Scientist: How does a nanobody grip a site made largely of small hydrophobic side chains and exposed backbone, with charged residues along its edges? That is the problem on this bacterial ImmA/IrrE family metallo-endopeptidase.

The target sequence is: MDPVQVAADWGLKVAVEEFGDAARAVAAEYDPRLKTIRVNARVLGDRCDAAGTLAACVAHELYHHLEHIGCVRSRPGGRQREALADAYARRYFDLAVDPAQVRRTLER

The starting nanobody is: QVQLVESGGALVQPGGSLRLSCAASGFDFPGGYFRWYRQAPGKEREWVAGMIVRFGLGSYEDSVKGRFTISRDDARNTVYLQMNSLKPEDTAVYYCNVGEDPGYWGQGTQVTVSS

The predicted pose of the binder on its target:
């Protein structure tokens, strides 16, 4: 499955934006109010495969949409929640780029 | 070897339209994040628009939203910037870019908006 097409099928917009300095280590975010997945332009600039990187970010944020609409349980403790989003992305999409790798790149 | 060649810059009157082209070679075009930058005399180069080619996903700097449109022609490995409702403050050399540090840049194409 193509995560960008799945986002569209679920009525979600995908946008690329410059995140502010306080969020420079954030790869992407899900905004339920605007039904939007935002991807930090910073993660795309260093990539040989910017399209693959975008797809990995979107797949991860689709999990947070499923949490929002009640299709999966929301869990406390951000690290476990993010690991579940990465596991979802890897399990249900054929990704060229590992979503956990994208976050590690931003921490450098 | 990556090459980017910009074209389409011209002198136009305020309110006019212009389409810039960036022809790419030596690069995985669908995987690319192509960006347009511009630089006016005495100013820093600023980002204008970008596109993730595979998804046709465009993004824009606030001052050009609604006036500029980025698009692609996959058969020609070319990205376009359609500029409508041009203003004198759009006067600049426009550059196409892909990658970072150091990235690949074209030579630039001059756009002048003047009466």
């Amino acid at each position: 499955m193509d995560p960008v097409q799945v986002a569209a099928d679920w009525g979600l917009k995908v946008a690329v934006e410059e995140f502010g300095d306080a969020a420079r280590a954030v790869a992407a975010e899900y905004d339920p109010r605007l039904k939007t997945i935002r991807v930090n332009a910073r993660v795309l600039g260093d990539r040989c495969d910017a399209a693959g990187t975008l797809a990995a970010c979107v797949a991860h944020e689709l999990y947070h949409h499923l949490e929002h609409i009640g299709c999966v349980r929301s869990r406390p403790g951000g690290r476990q929640r993010e690991a579940l989003a990465d596991a979802y992305a890897r399990r249900y999409f054929d990704l060229a780029v590992d979503p956990a790798q994208v976050r590690r790149t931003l921490e450098r | 070897q990556v090459q980017l060649v910009e074209s389409g810059g011209a002198l136009v009157q305020p309110g006019g339209s212009l389409r810039l082209s960036c022809a790419a070679s030596g690069f995985d075009f669908p995987g690319g994040y192509f960006r347009w930058y511009r630089q006016a005399p005495g100013k820093e180069r600023e980002w204008v628009a970008g596109m993730i080619v595979r998804f046709g996903l465009g993004s824009y700097e606030d001052s050009v939203k609604g006036r500029f449109t980025i698009s692609r022609d996959d058969a020609r490995n070319t990205v376009y910037l359609q500029m409508n409702s041009l203003k004198p403050e759009d006067t600049a050399v426009y550059y196409c870019n892909v990658g970072e540090d150091p990235g690949y840049w074209g030579q630039g194409t001059q756009v002048t908006v003047s009466s």

Colleague: All the structures and binding effects here are computed, and none is measured. Numbering runs sequentially along each chain. At the outset, the binder's CDR2 residues Ile52, Arg54, Phe55 and Leu57 cover a patch formed by target Val4, Val14, Leu44, Ala51 and Leu54. In CDR1, Tyr33 rests on target Leu44, and Gly31 makes backbone hydrogen bonds with target Ala50 and Ala51. In CDR3, Glu100 meets target Gly45. Each step is compared with the reference, the best design up to that point.

Scientist: What does the swap L57I do in CDR2?

Colleague: It is predicted to be helpful and becomes the reference. Leu57 lies against target Val14 and Leu54, whereas Ile57 keeps Val14 and trades Leu54 for Val16. The side chain is equally hydrophobic but branches nearer the backbone, which may suit these strand valines.

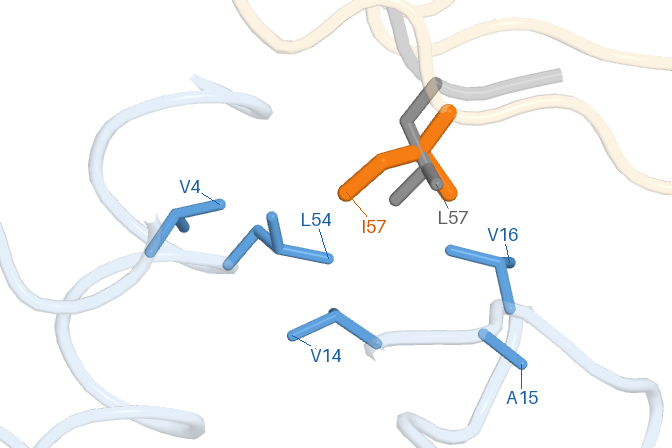
L57I near target Val14, Val16 and Leu54, with the old side chain in gray, the new one in orange and target residues in blue. These views use one predicted model apiece and draw its polar contacts as dashes; the text counts only contacts that most of the models share.

Scientist: And I52N+F55L+G99T?

Colleague: That variant is predicted to bind far worse and is dropped. With no reliable pose, its new contacts are unknown. Asn52 puts a polar amide where isoleucine covers target Leu44 and Ala51, and Leu55 removes the ring on Val4, Ala51 and Leu54. Either could hurt, as could Thr99, replacing a glycine that skims target Gly45.

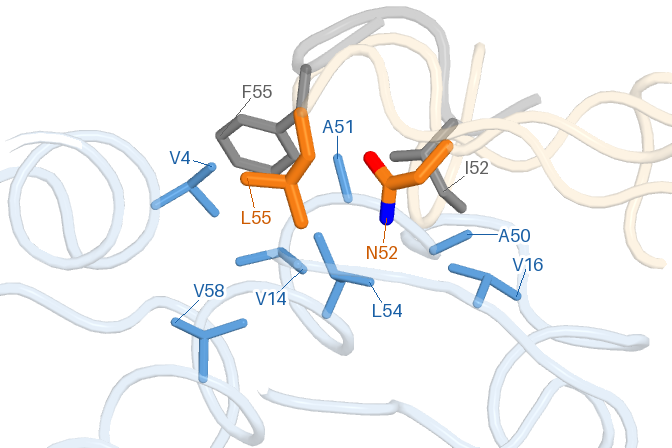
I52N+F55L overlaid on the reference pose, near target Val4, Ala51 and Leu54.

Scientist: How does I57A compare?

Colleague: It scores far below the reference, and no convincing complex emerges. A methyl group probably cannot reach across target Val14 and Val16 as isoleucine does, so Ile57 stays.

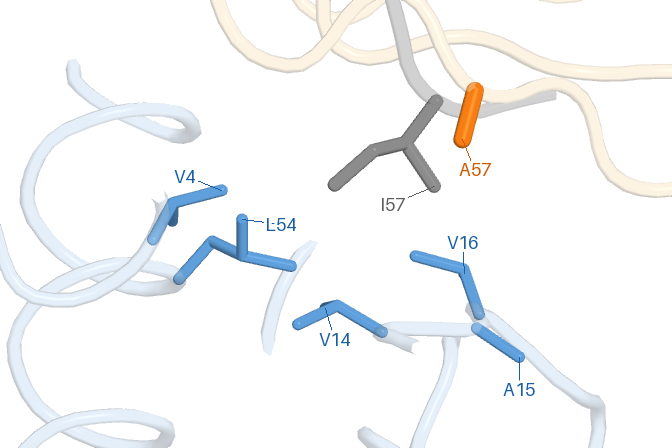
I57A overlaid on the reference pose, beside target Val14 and Val16.

Scientist: What about F55Y+G99R?

Colleague: The pair is expected to enhance affinity and is carried forward. Tyr55 preserves the ring's contacts with target Val4, Ala51 and Leu54, and adds packing and a hydrogen bond with Asp2. Tyrosine plausibly suits this border between hydrophobic and acidic surface. Arg99 reaches target Cys48, where glycine only grazes Gly45, so either swap could be responsible.

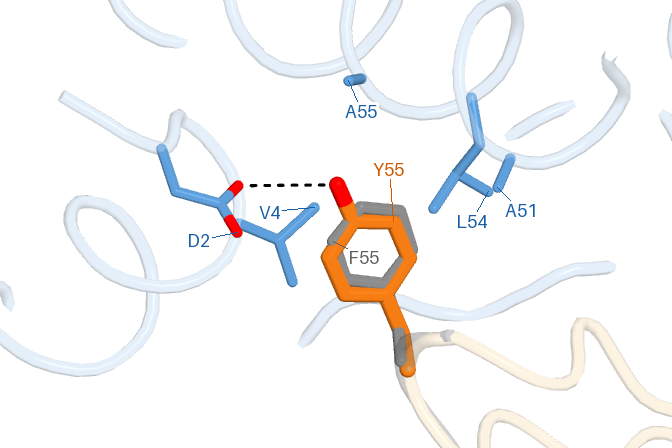
F55Y among target Asp2, Val4, Ala51 and Leu54.

Scientist: Staying in CDR3, what happens with R99F?

Colleague: It is expected to be a much weaker binder, and Arg99 stays. Arginine lies against target Cys48, but the phenylalanine variant has no dependable pose. A rigid ring may fit poorly beside this acidic loop, which accommodates both tiny glycine and flexible arginine.

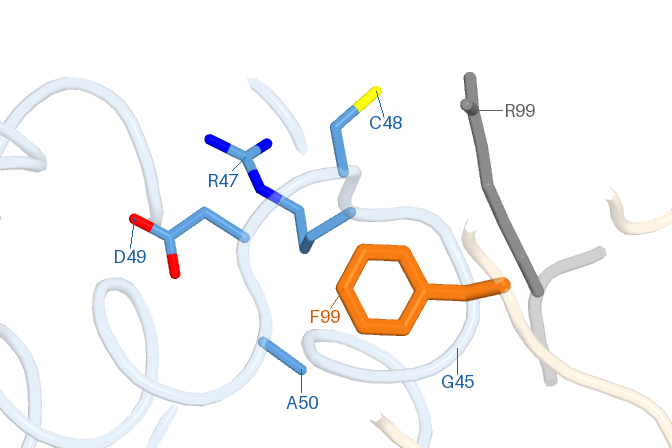
R99F beside target Arg47, Cys48 and Asp49.

Scientist: What does F29I+G31N+G32K do in CDR1?

Colleague: It is predicted to bind better and becomes the reference. Asn31 keeps the backbone bonds to target Ala50 and Ala51 and adds contact with Asp49. Lys32 brushes target Arg47, Cys48 and Ala50, while position 29 has no lasting contact before or after.

Elsewhere, binder Arg35 gains a salt bridge to target Asp46, Tyr33 gains Ala41 and Ile52 gains Ala50. Binder Tyr33 and Glu100 lose their contacts with Gly45, and Arg99 leaves Cys48. Replacing glycines may steady CDR1, but no swap is isolated.

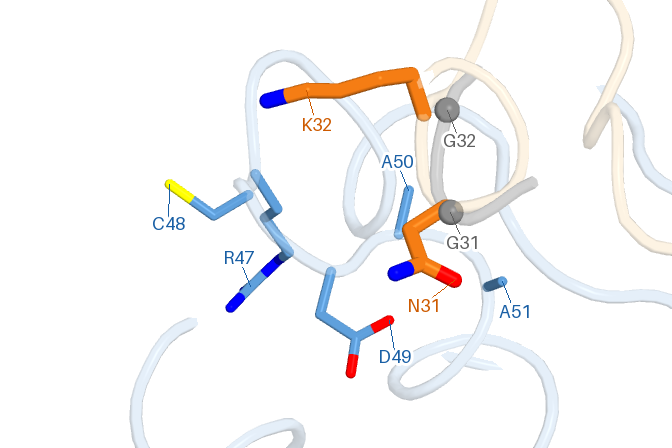
G31N+G32K along target Arg47, Cys48, Asp49, Ala50 and Ala51.

Scientist: Back in CDR2, how does Y55E+S59A fare?

Colleague: It is predicted to be very harmful and is set aside, with the binding pose uncertain. Glu55 would replace a ring on hydrophobic surface with a negative charge near target Asp2, a plausible penalty. Ala59 also alters a serine that touches target Val16, so the cause remains open.

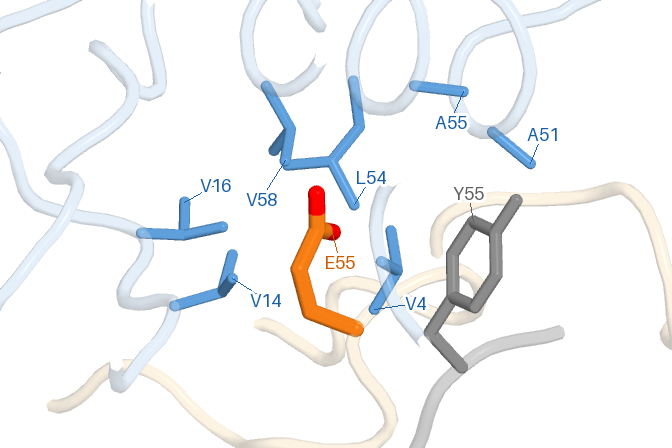
Y55E overlaid on the reference pose, near target Val4, Ala51 and Leu54.

Scientist: And Y33L+I52R?

Colleague: This pair is expected to reduce affinity sharply and is not kept. Tyr33 covers target Ala41 and Leu44, and Ile52 sits among Leu44, Ala50, Ala51 and Leu54. The variant gives no trustworthy pose, but burying arginine's charge there is probably costly. Losing the ring at 33 may also contribute.

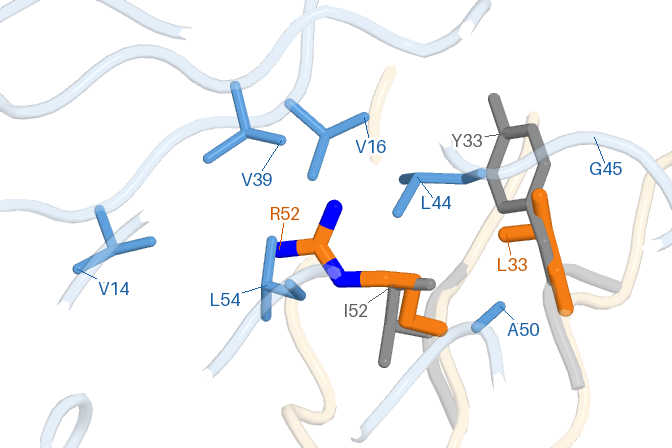
Y33L+I52R overlaid on the reference pose, near target Leu44, Ala50 and Leu54.

Scientist: What comes of N31D+R35Y?

Colleague: It scores far below the reference, which stands, and its placement is unresolved. Asp31 would put a negative charge beside target Asp49, where asparagine is neutral. Tyr35 cannot reproduce arginine's salt bridge to target Asp46 and may lose its hydrogen bond to the Gly45 backbone. Both could make the binder less suited to this acidic loop.

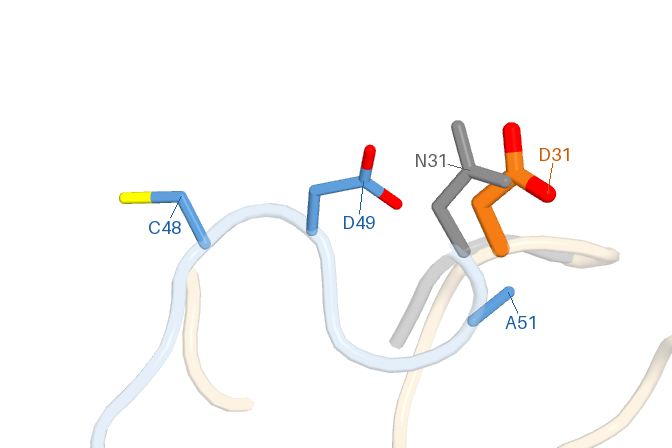
N31D near target Cys48, Asp49 and Ala51.

Scientist: What about Y33F by itself?

Colleague: It is predicted to be harmless, with no clear gain, so the reference is unchanged. Phe33 retains target Ala41 and Leu44 and adds Val16, while the binder's framework Trp47 picks up target Glu18. The hydroxyl appears dispensable on this hydrophobic surface.

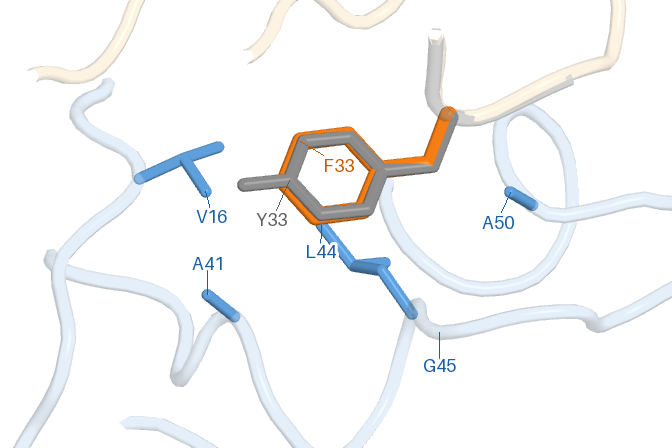
Y33F beside target Val16, Ala41 and Leu44.

Scientist: How does N31S+V98G turn out?

Colleague: The variant is expected to be a far weaker binder and is dropped. Ser31 retains the backbone bonds but loses target Asp49, and Gly98 gives up valine's faint contact with Asp46. Binder Glu100 loses a backbone hydrogen bond to Asp46 too. Lys32 gains a bond to the target's Cys48 backbone, and Asp101 leaves the like charge of Asp46, yet these do not compensate. Glycine might loosen CDR3, though the swaps cannot be separated.

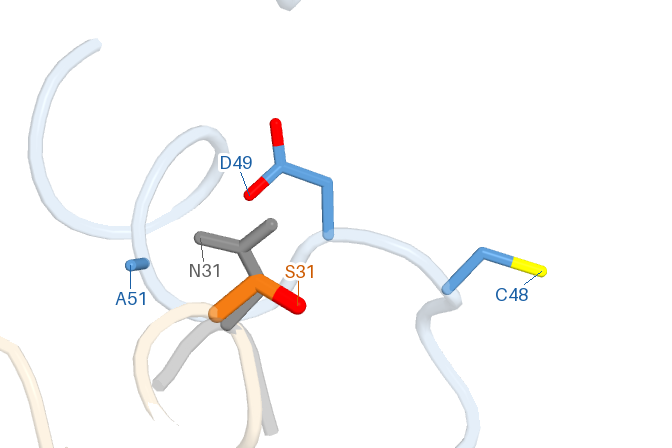
N31S near target Cys48, Asp49 and Ala51.

Scientist: What does G103M do in CDR3?

Colleague: It scores above the reference and replaces it. Glycine has no stable contact and Met103 only skims target Gly45, so the benefit is probably indirect. Binder Lys32 now hydrogen-bonds to the Cys48 backbone, and Tyr33 and Arg35 settle against Gly45. Target Asp46 loses its salt bridge with Arg35 and its backbone bond with Glu100, but the binder's similarly charged Asp101 also moves away.

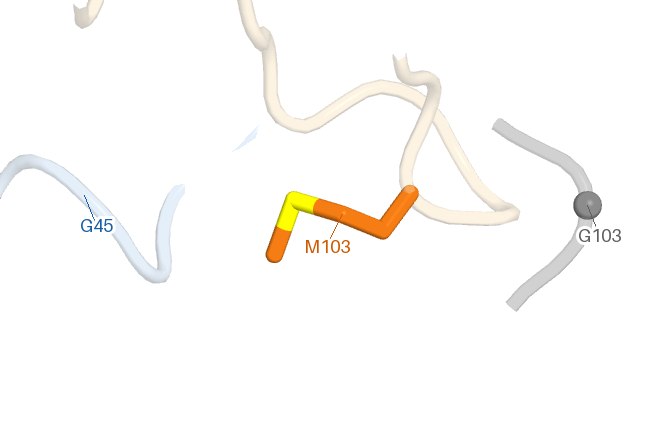
G103M beside target Gly45, with the earlier binder overlaid on the new pose.

Scientist: And K32I?

Colleague: It is predicted to bind much worse, so Lys32 stays. Ile32 only grazes target Cys48 and Ala50, and the hydrogen bond to the Cys48 backbone disappears. Binder Tyr33 loses Val16 and Gly45, and Arg35 loses its packing on Gly45, although its Asp46 salt bridge returns. Lysine's long, polar-tipped chain may help seat CDR1.

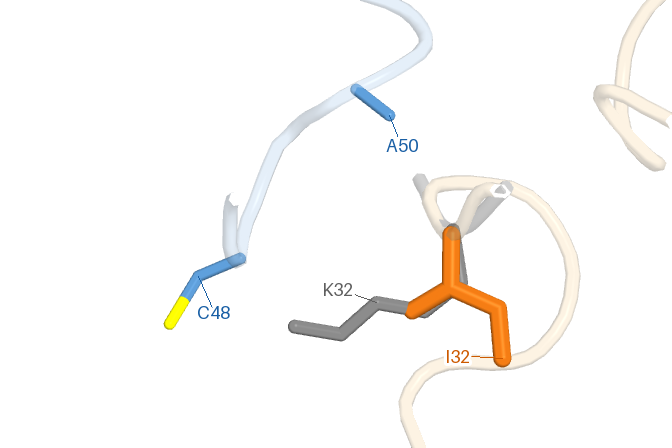
K32I beside target Cys48 and Ala50.

Scientist: How about R35S?

Colleague: A large reduction in affinity is expected, and Arg35 is retained. Arginine lies against target Gly45 and hydrogen-bonds to its backbone, while serine seems too short to reach. Binder Tyr33 also loses Gly45, and Arg99 exchanges target Asp46 and Arg47 for a salt bridge with Glu18. That bridge and a new bond from binder Ser59 to the Val16 backbone do not offset the loss.

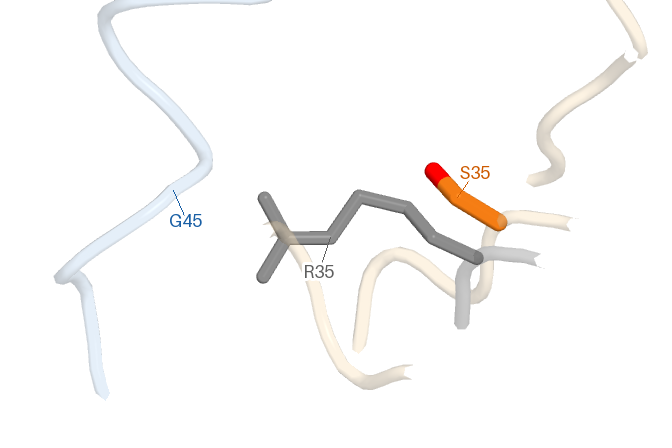
R35S near target Gly45.

Scientist: What happens with Y33F+I52V?

Colleague: This is expected to be a stronger binder and becomes the reference. Phe33 keeps tyrosine's contacts with target Val16, Ala41, Leu44 and Gly45. Val52 retains Ala51 and Leu54 but gives up Leu44 and Ala50, so added contact is not the explanation. Y33F alone is neutral on an earlier reference, which hints that the smaller valine eases the fit, but I52V is never tested alone.

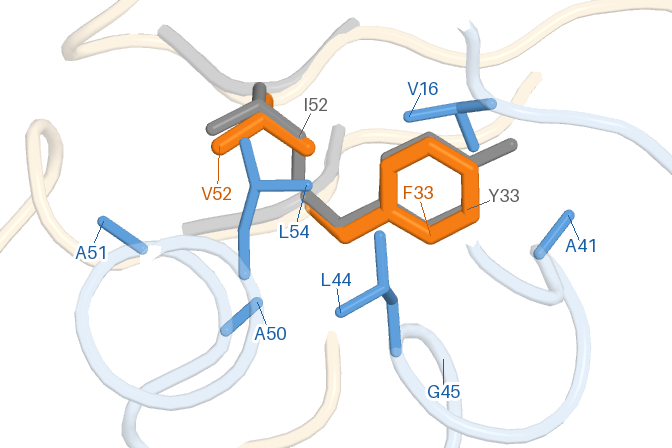
Y33F+I52V among target Val16, Ala41, Leu44, Ala51 and Leu54.

Scientist: What about E100V?

Colleague: It scores level with the reference and is not adopted. Glutamate and valine both make only glancing contact with target Cys48, so the charge here appears to matter little.

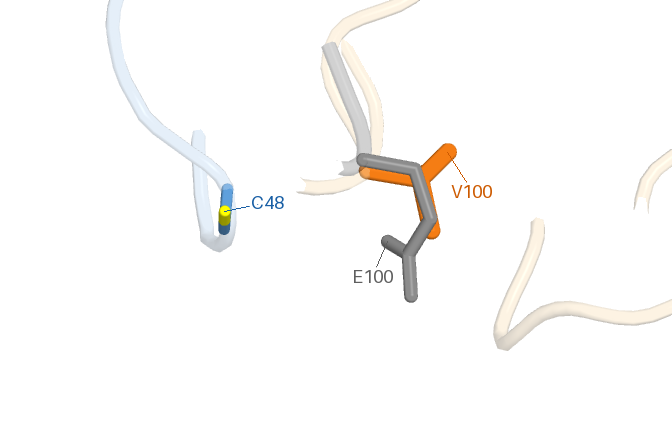
E100V beside target Cys48.

Scientist: And E100V+P102S?

Colleague: The combination is predicted to be harmless but no better, so the reference stands. Val100 again skims target Cys48, and neither proline nor serine at 102 engages the target. Binder Arg99 loses Asp46 and Cys48 without evident cost, suggesting some slack in this part of CDR3.

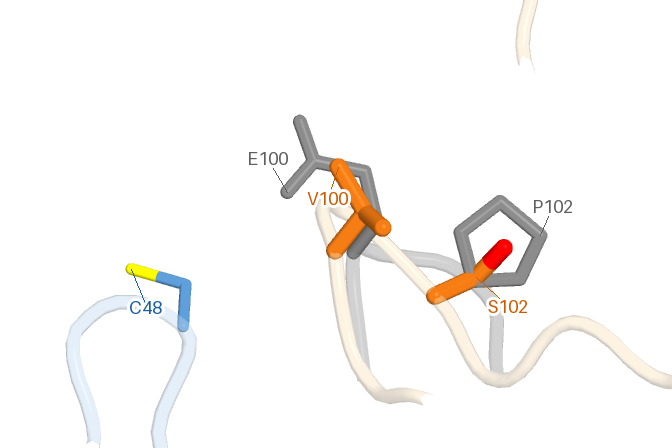
E100V+P102S near target Cys48.

Scientist: How does N31F+R54Y fare?

Colleague: It is predicted to bind far worse and is discarded. Phe31 keeps the backbone bonds but loses target Asp49, while Tyr54 touches Ala51 as arginine does. Binder Lys32 loses its Cys48 bond, Phe33 leaves Gly45 and Arg99 leaves Asp46. The Arg35 salt bridge returns, but binder Glu100 now sits near the like charge of Asp46. Either new ring might disturb the seating.

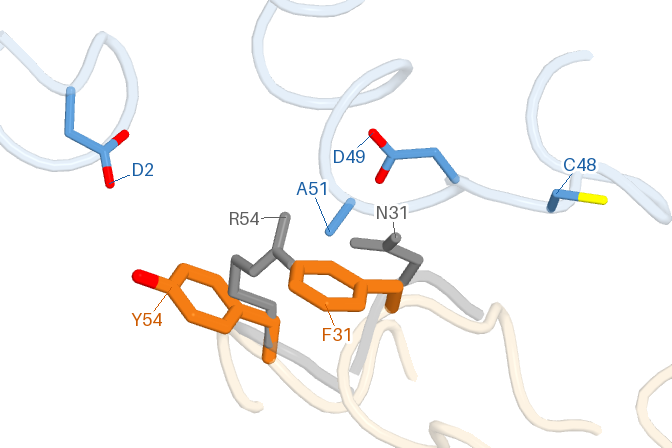
N31F+R54Y near target Asp2, Cys48, Asp49 and Ala51.

Scientist: Which design comes out best overall?

Colleague: The reference established by Y33F+I52V, which has a confidently modelled interface and is predicted to bind far better than the start. It carries F29I+G31N+G32K+Y33F+I52V+F55Y+L57I+G99R+G103M.

Its sequence is: QVQLVESGGALVQPGGSLRLSCAASGFDIPNKFFRWYRQAPGKEREWVAGMVVRYGIGSYEDSVKGRFTISRDDARNTVYLQMNSLKPEDTAVYYCNVREDPMYWGQGTQVTVSS

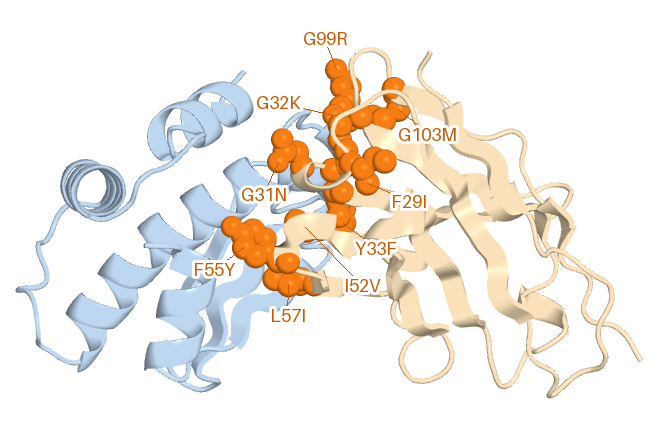
The final complex, with the target in pale blue, the binder in pale orange and side chains that differ from the start as orange spheres.

Scientist: So what does this target want from a binder?

Colleague: The predictions favor a well-fitted hydrophobic core: an aromatic ring at binder position 33 over target Ala41 and Leu44, compact Val52 against Ala51 and Leu54, and Ile57 across Val14 and Val16. At the edge, Tyr55 combines hydrophobic contact with a hydrogen bond to target Asp2.

From target Gly45 to Ala51, they favor polar partners. Binder Asn31 lies beside Asp49 while its main chain pairs with Ala50 and Ala51, and the long side chains of Lys32 and Arg35 reach the backbone of Cys48 and Gly45. A salt bridge to target Asp46 appears optional. In CDR3, flexible Arg99 fits, Met103 seems to help indirectly, and positions 100 and 102 tolerate the swaps tried.

The clearest things to avoid are alanine at 57, isoleucine at 32, serine at 35 and phenylalanine at 99. Polar or charged side chains at 52, acids at 31 or 55, and other replacements for Asn31 also look unfavorable, though that evidence comes only from combined swaps.